The target is a DUF4259 domain-containing protein: MGAWGVDTFDNDTACDWAASLEDYEDLSLVTSALQTAIDESEDYLNADVASAALAACEVIARLHGRFGARNSYTESVDEWVRAHPLVPDDSIVALALEAIDAVLGKHSELRQLWEEGDGNAAAWKQSVESLRRRVSG

The starting design is an 82-residue minibinder: QEPAESEYFRSPLGRLFARKSKELIELMERWKREGLASEEILRVYERFKRLFYSGGPIEEIFDSMLELKALMRKAEKARRRQ

Here is the predicted structure of the unmutated complex.
Amino acid sequence: MGAWGVDTFDNDTACDWAASLEDYEDLSLVTSALQTAIDESEDYLNADVASAALAACEVIARLHGRFGARNSYTESVDEWVRAHPLVPDDSIVALALEAIDAVLGKHSELRQLWEEGDGNAAAWKQSVESLRRRVSG
Amino acid sequence: QEPAESEYFRSPLGRLFARKSKELIELMERWKREGLASEEILRVYERFKRLFYSGGPIEEIFDSMLELKALMRKAEKARRRQ
């Protein structure tokens, strides 16, 4: 996973995931990404899996009208949300919050990569916490 | 040595990106040898490769990588339908 910024779609993995979402009309790809991150968090949560889980959380937040950054990298997800005005149920929201805990947790490769990086760990964590707030409403 | 932005590639995230980029280049060289890449795919691939090795702005490297991956995905879907 390569990243040029701290926001959810500022990396190739999240953008690839968003492109795959274009093949779906429901939330199955979203729930799959969240569950995979939760399952891996018991041992070793791969950075690509974590990044896809955060992208899935963004879909949930944006379906509720709570957008984060909007730019050329979010266009695919924002268009998908506009075209598919689904209402995530409480169980999917709970799953998203659990996935965020996993991404911020002790087994998270993504968290470790940001903490070992060049001083942007606090900004990244703030971005993820903002997403948590937007998911929970 | 790369331009000033080469410090990104020294970080853990940057090293991971560099490794994934080299894997993509390896895959695209295989596509070229096997005749699987259209002229459009080859053009975008060569632009990505040039930006990556010359140390161009990181955002341009990512943009070209994303464009390349989108074209490759489209080509793979077309082949699967056959």

The site on the target combines an N-terminal loop (M1 to W4), hydrophobic helix residues (Y73, L113, W114) and an acidic surface (D12, D16, D23, D48). The binder meets it mainly with helices 1 and 3. All structures and binding effects described here are computed, not measured. Each mutant is made from the working design, the best so far, and compared with it; substitutions always refer to the binder.

What does R73V do in helix 3, where the arginine forms a salt bridge with target D16 and rests against A19?

Result: Predicted binding is about the same, and the starting design stays. Valine makes no lasting contact with the target, which suggests that this salt bridge adds little overall.

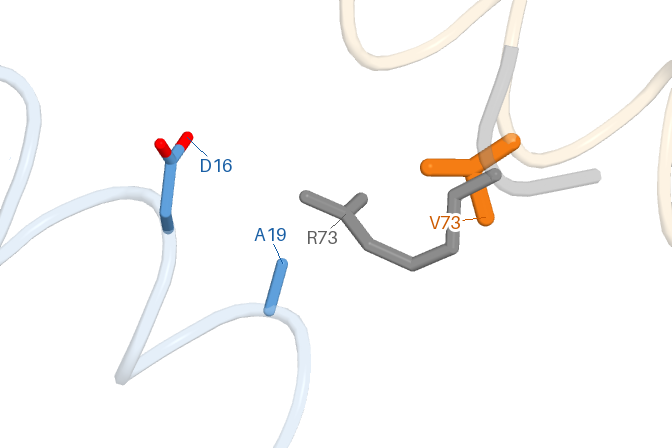
R73V near target D16 and A19, with the old side chain gray, the new one orange and target residues blue. Throughout, dashed lines are the polar contacts of just the one model drawn; some don't hold up in repeat predictions, and the text doesn't count them.

In helix 1, binder L13 lies against target M1, L113 and W114. How does L13I fare?

Result: This mutant is expected to be a much stronger binder and becomes the working design. Isoleucine keeps target L113 and W114 and leaves M1, while binder P12 now also reaches L113. Branching closer to the backbone may seat the helix better on this hydrophobic patch.

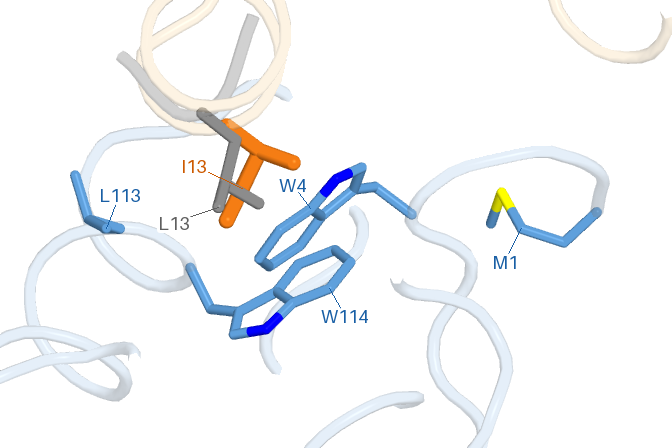
L13I with target M1, W4, L113 and W114.

What follows from M65S, at a helix 3 methionine that touches target D12?

Result: The substitution is predicted to impair binding greatly and is dropped. Serine loses D12, and binder P12 loses target L113, although binder Y8 and I13 gain contacts with the target's N-terminal loop. Methionine's long nonpolar chain probably supplies packing that serine cannot.

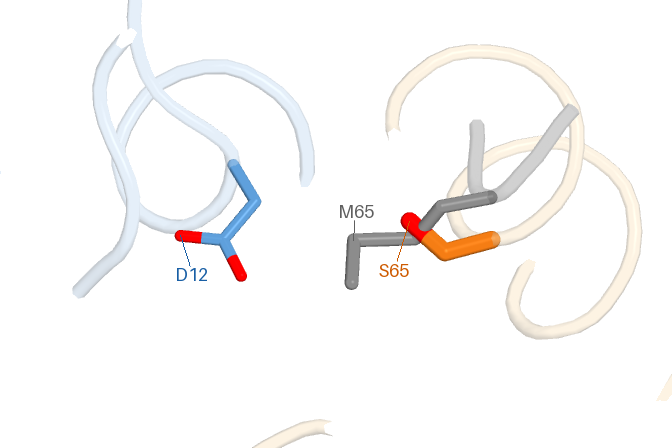
M65S beside target D12.

Also in helix 3, binder F62 touches target A3, and L66 touches target D12, C15 and Y73. What if F62E and L66F are made together?

Result: By the model, the mutant is far less likely to bind, and neither substitution is kept. No reliable bound arrangement emerges. A negative charge near an acidic surface or crowding by the new ring could be responsible, but their effects cannot be separated.

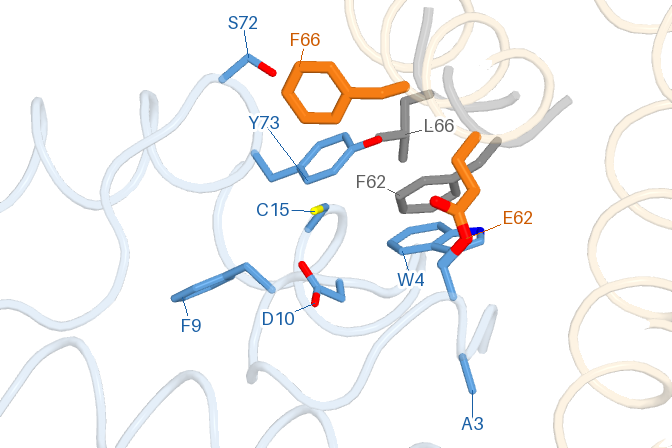
F62E and L66F with target residues including A3, W4, C15 and Y73.

Neither binder E2, in a loop, nor I58, in helix 3, has a steady target contact. What comes of E2G with I58F?

Result: The pair is predicted to improve binding, and both enter the working design. F58 lies against target G2, A3 and W4, while the new glycine stays unengaged. Binder Y8 trades its hydrogen bond to target A3 for contact with target G2, and binder F62 leaves A3. The ring covering the target loop is the likelier cause, though neither substitution is tested alone.

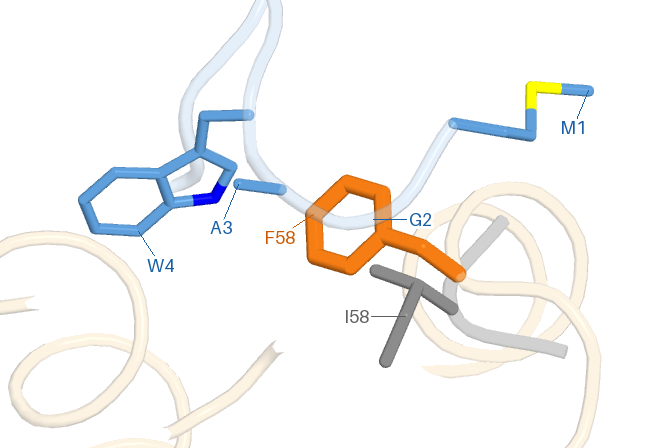
I58F with target M1, G2, A3 and W4.

Binder K20, in helix 1, touches target W4, forms salt bridges with D12 and D48, and hydrogen-bonds to T13. How does K20G fare alongside F58L, at the ring covering target G2 to W4?

Result: Together they are computed to be highly unfavorable and are discarded. Neither new residue holds a target contact, the binder shifts, and its I13 and L16 lose target W4. Losing charge pairing and ring packing at once plausibly unseats it.

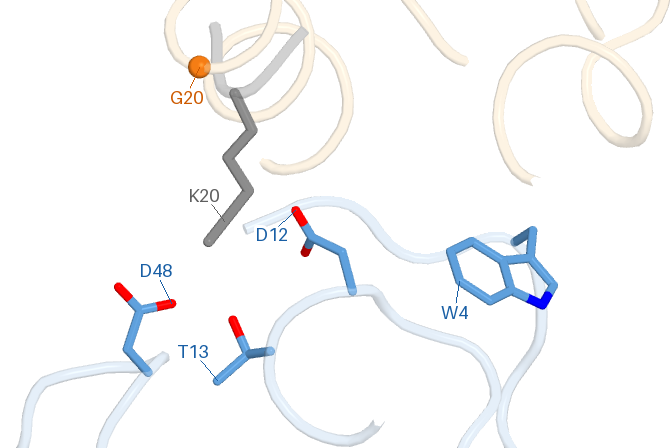
K20G with target W4, D12, T13 and D48.

What is the effect of L66I, where the leucine meets target D12, C15 and Y73?

Result: A weaker binder is expected, so leucine stays. Isoleucine retains D12 and C15 but misses Y73, and binder F62 loses target W4. Since these side chains are isomers, shape seems to matter here beyond hydrophobicity.

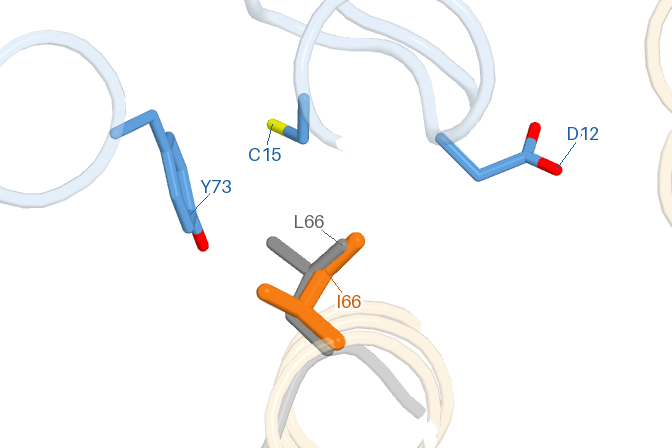
L66I with target D12, C15 and Y73.

Binder I13 now sits against target W4, L113 and W114, while K77 in helix 3 pairs with target D23. What happens with I13A and K77M?

Result: This combination is expected to hurt badly and is not kept. The binder cannot be placed with confidence. Alanine may underfill the hydrophobic patch, and methionine cannot form a salt bridge, but the share of each is unknown.

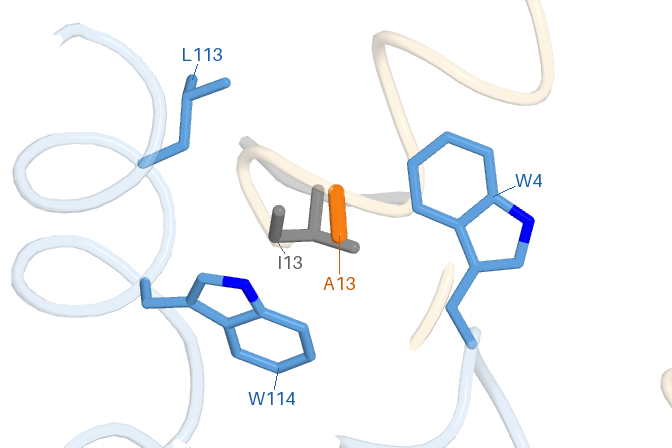
I13A overlaid on the earlier design's pose, with target W4, L113 and W114.

How does M65R fare, putting arginine where methionine rests against target D12?

Result: Binding is predicted to be severely impaired, and methionine remains. There is no dependable pose from which to read contacts. Despite the nearby acids, the position may need nonpolar packing, which would also fit the outcome with serine.

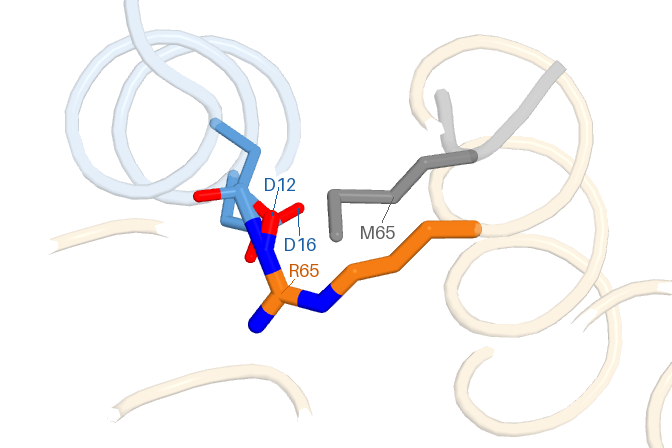
M65R near target D12 and D16.

Binder P12, in helix 1, contacts target L113 and E116, and F58 covers target G2, A3 and W4. What do P12A and F58W do together?

Result: The model makes this mutant less likely to bind, and it is set aside. Alanine keeps proline's partners. Tryptophan touches target A3 and W4 and hydrogen-bonds to the A3 backbone, but leaves G2. Binder Y8, F62 and L66 lose target G2, W4 and D12, respectively. The larger ring may disturb its neighbors, though removing proline could also matter.

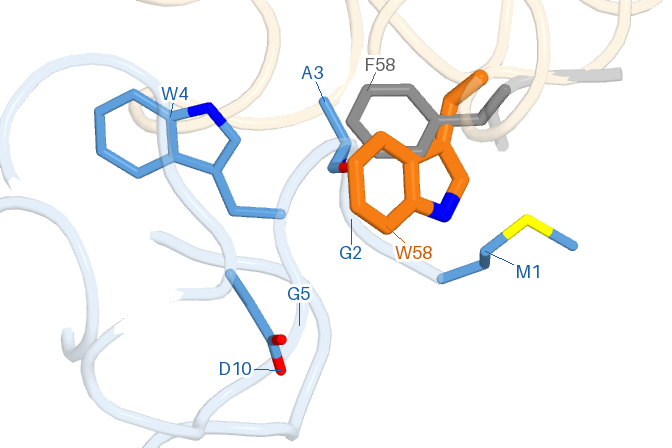
F58W with target M1 to G5 and D10.

What about Y8A, at a binder loop tyrosine that leans on target G2?

Result: The substitution is expected to help and joins the working design. The backbone of A8 hydrogen-bonds to that of target G2, and binder P12 gains target G117. Removing the bulky ring probably lets the main chains approach each other.

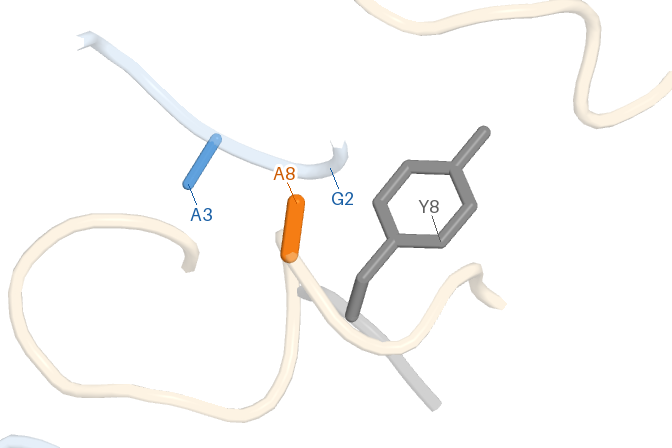
Y8A beside target G2 and A3.

Binder I13 contacts target W4, L113 and W114, and F58 contacts target G2, A3 and W4. What is the outcome of I13G with F58V?

Result: A far weaker binder is expected, and both substitutions are rejected. The model finds no convincing placement. Both remove nonpolar bulk around target W4, and glycine may also loosen helix 1, so either could contribute.

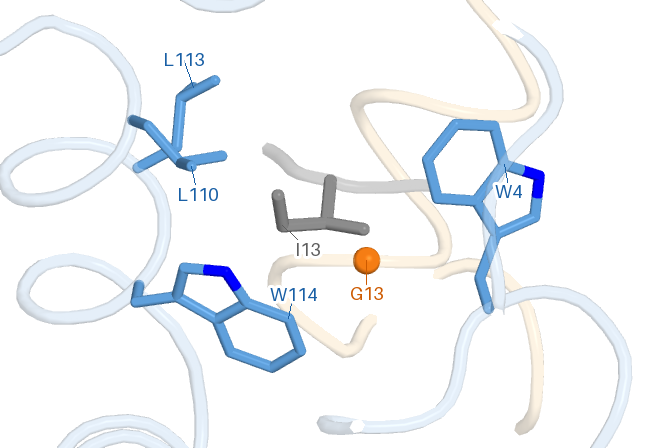
I13G with target W4, L110, L113 and W114.

Binder K77 now forms salt bridges with target E22 and D23. What does K77Y do?

Result: It is computed to be unfavorable, so lysine is retained. Tyrosine finds no steady partner; binder L16 and K20 also lose target W4, and F58 loses target G2. A positive charge here appears to help hold helix 3 against the acidic surface.

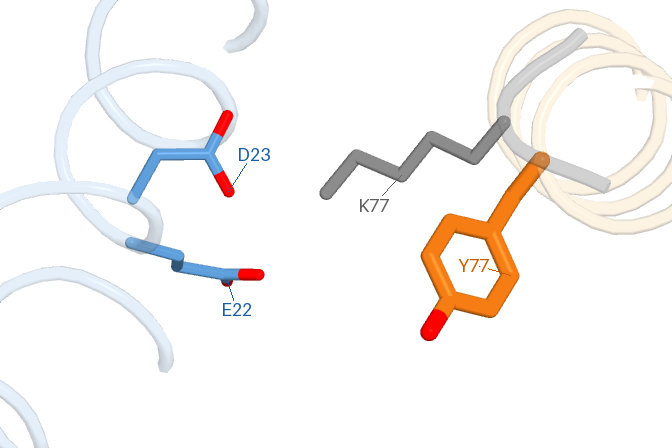
K77Y near target E22 and D23.

How does F17W fare in helix 1, where the phenylalanine touches target W4?

Result: The substitution is predicted to impair binding and is left out. Tryptophan still touches W4, but binder F62 no longer does, and binder K20 loses its packing against target D12. The bigger ring may crowd the side chains gathered around W4.

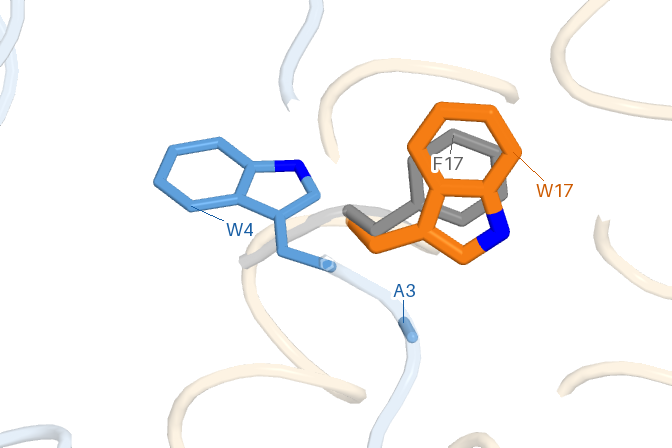
F17W beside target A3 and W4.

Binder F62 now nestles among target W4, D10, N11, D12 and Y73. What happens when F62Y adds a hydroxyl?

Result: The mutant is much less likely to bind, by the model, and phenylalanine stays. Tyrosine keeps the same partners and adds hydrogen bonds to the backbone of target D10, N11 and D12, while binder K20 loses packing against D12. These contacts do not explain so large an effect. Stripping water from the hydroxyl may cost more than the new bonds repay.

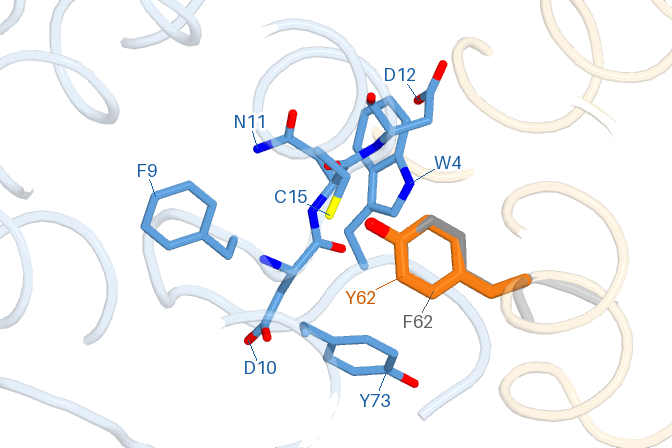
F62Y with target residues including W4, D10, N11, D12 and Y73.

Binder E59, in helix 3, has no lasting target contact. What comes of reversing its charge with E59K?

Result: The reversal is expected to hurt and is not adopted. Lysine hydrogen-bonds to target Y73, but binder L16 and K20 lose target W4, and K20 also loses packing against D12. The new bond seems a poor exchange for that central packing.

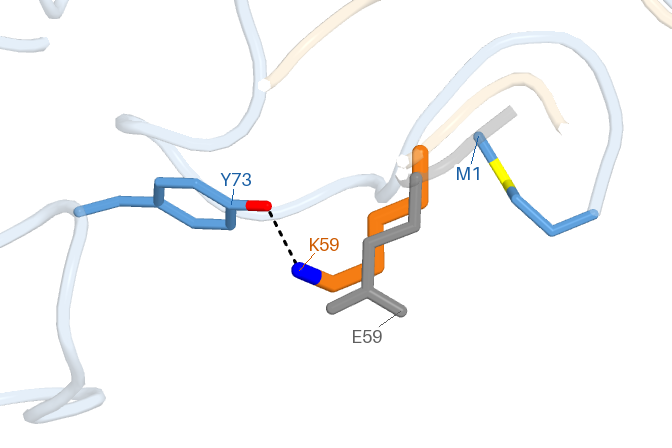
E59K with target M1 and Y73.

In helix 3, binder D63 hydrogen-bonds to target Y73, and K77 pairs with target E22 and D23. How do D63L and K77N fare together?

Result: The pair is computed to be strongly unfavorable, leaving the working design unchanged. Leucine touches Y73 without the hydrogen bond, asparagine has no steady partner, and binder P12 loses target G117. The missing polar interactions are a likely cause, though neither substitution can be singled out.

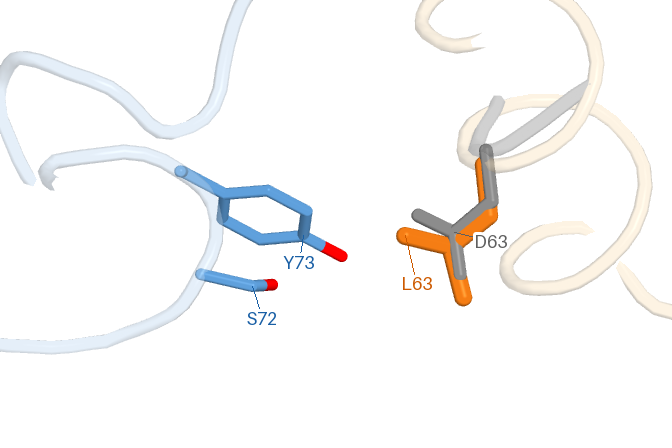
D63L beside target S72 and Y73.

What does F62G do, removing the ring that sits among target W4, D10, N11, D12 and Y73?

Result: It is predicted to impair binding sharply and is discarded. Glycine only grazes W4. Binder I13, L16 and K20 lose that tryptophan, while binder E59 and L66 pick it up. Taken with F62Y, this suggests that a ring without a polar tip organizes the packing around W4.

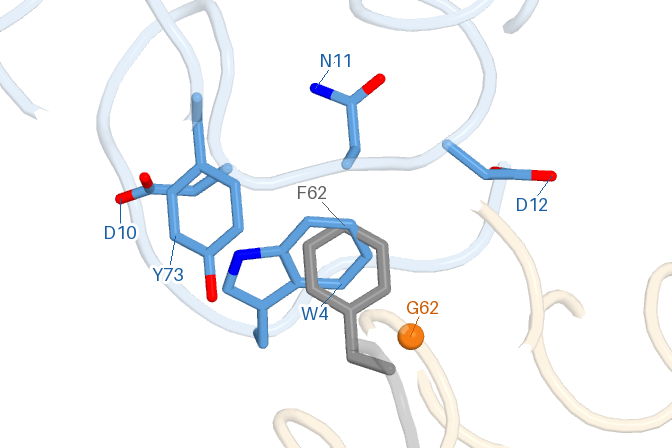
F62G with target W4, D10, N11, D12 and Y73.

What is the effect of K20Y, at the lysine that engages target W4, D12, T13 and D48?

Result: This mutant is expected to be a much weaker binder, so lysine remains. The binder adopts a different pose, with the tyrosine against target S130 and R133. Charge pairing with target D12 and D48 probably helps fix the original orientation, consistent with the shift in the mutant containing K20G.

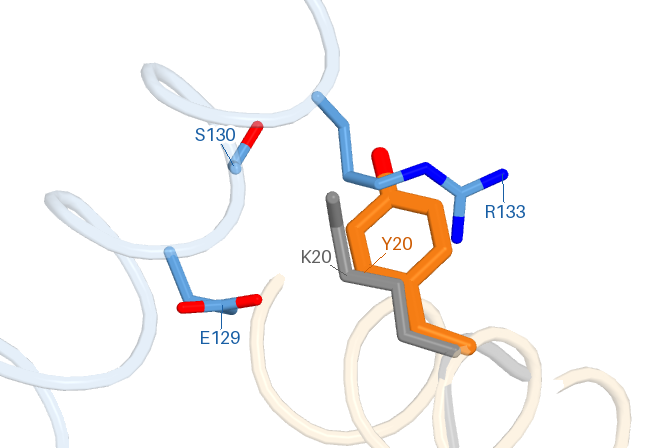
K20Y with target E129, S130 and R133, the earlier binder overlaid on the mutant's pose.

The best design overall carries E2G, Y8A, L13I and I58F. It is expected to be a far stronger binder than the start, and its interface is predicted with confidence.

Its sequence is: QGPAESEAFRSPIGRLFARKSKELIELMERWKREGLASEEILRVYERFKRLFYSGGPFEEIFDSMLELKALMRKAEKARRRQ

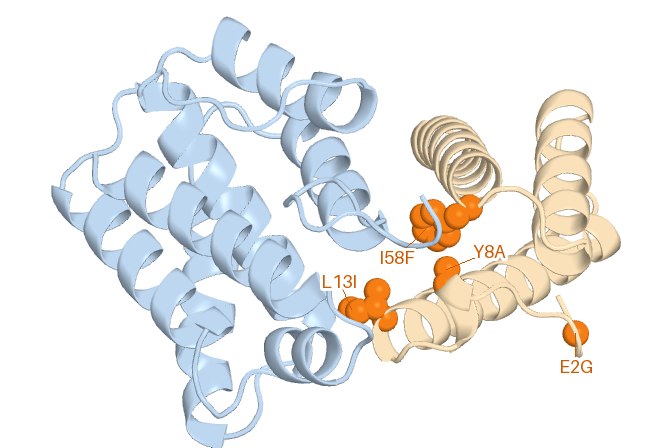
The final complex, with the target pale blue, the binder pale orange and side chains that differ from the start as orange spheres.

For this target, the predictions favor a closely fitted hydrophobic cluster around its W4, built from binder I13, L16, F17, F58 and F62. Isoleucine is preferred to leucine at binder position 13, where it also meets target L113 and W114. Phenylalanine is favored at 17 and 62, and probably at 58, although that position changes only in paired substitutions. Nearby, binder M65 and L66 supply nonpolar packing against target D12, with L66 extending to C15 and Y73. A small residue at binder position 8 appears to allow a backbone hydrogen bond to target G2.

Along the acidic surface, the predictions favor lysine at binder position 20, facing target D12 and D48, and at 77, facing E22 and D23. Binder K69 also pairs with target D12 and D16, and binder D63 hydrogen-bonds to target Y73, but neither is tested alone. The salt bridge from binder R73 seems dispensable.

The predictions argue against stripping side chains from the cluster, enlarging its rings, or placing polar or charged groups at binder positions 62 and 65. They also give little reason to chase extra side-chain hydrogen bonds at the expense of packing around target W4 and D12.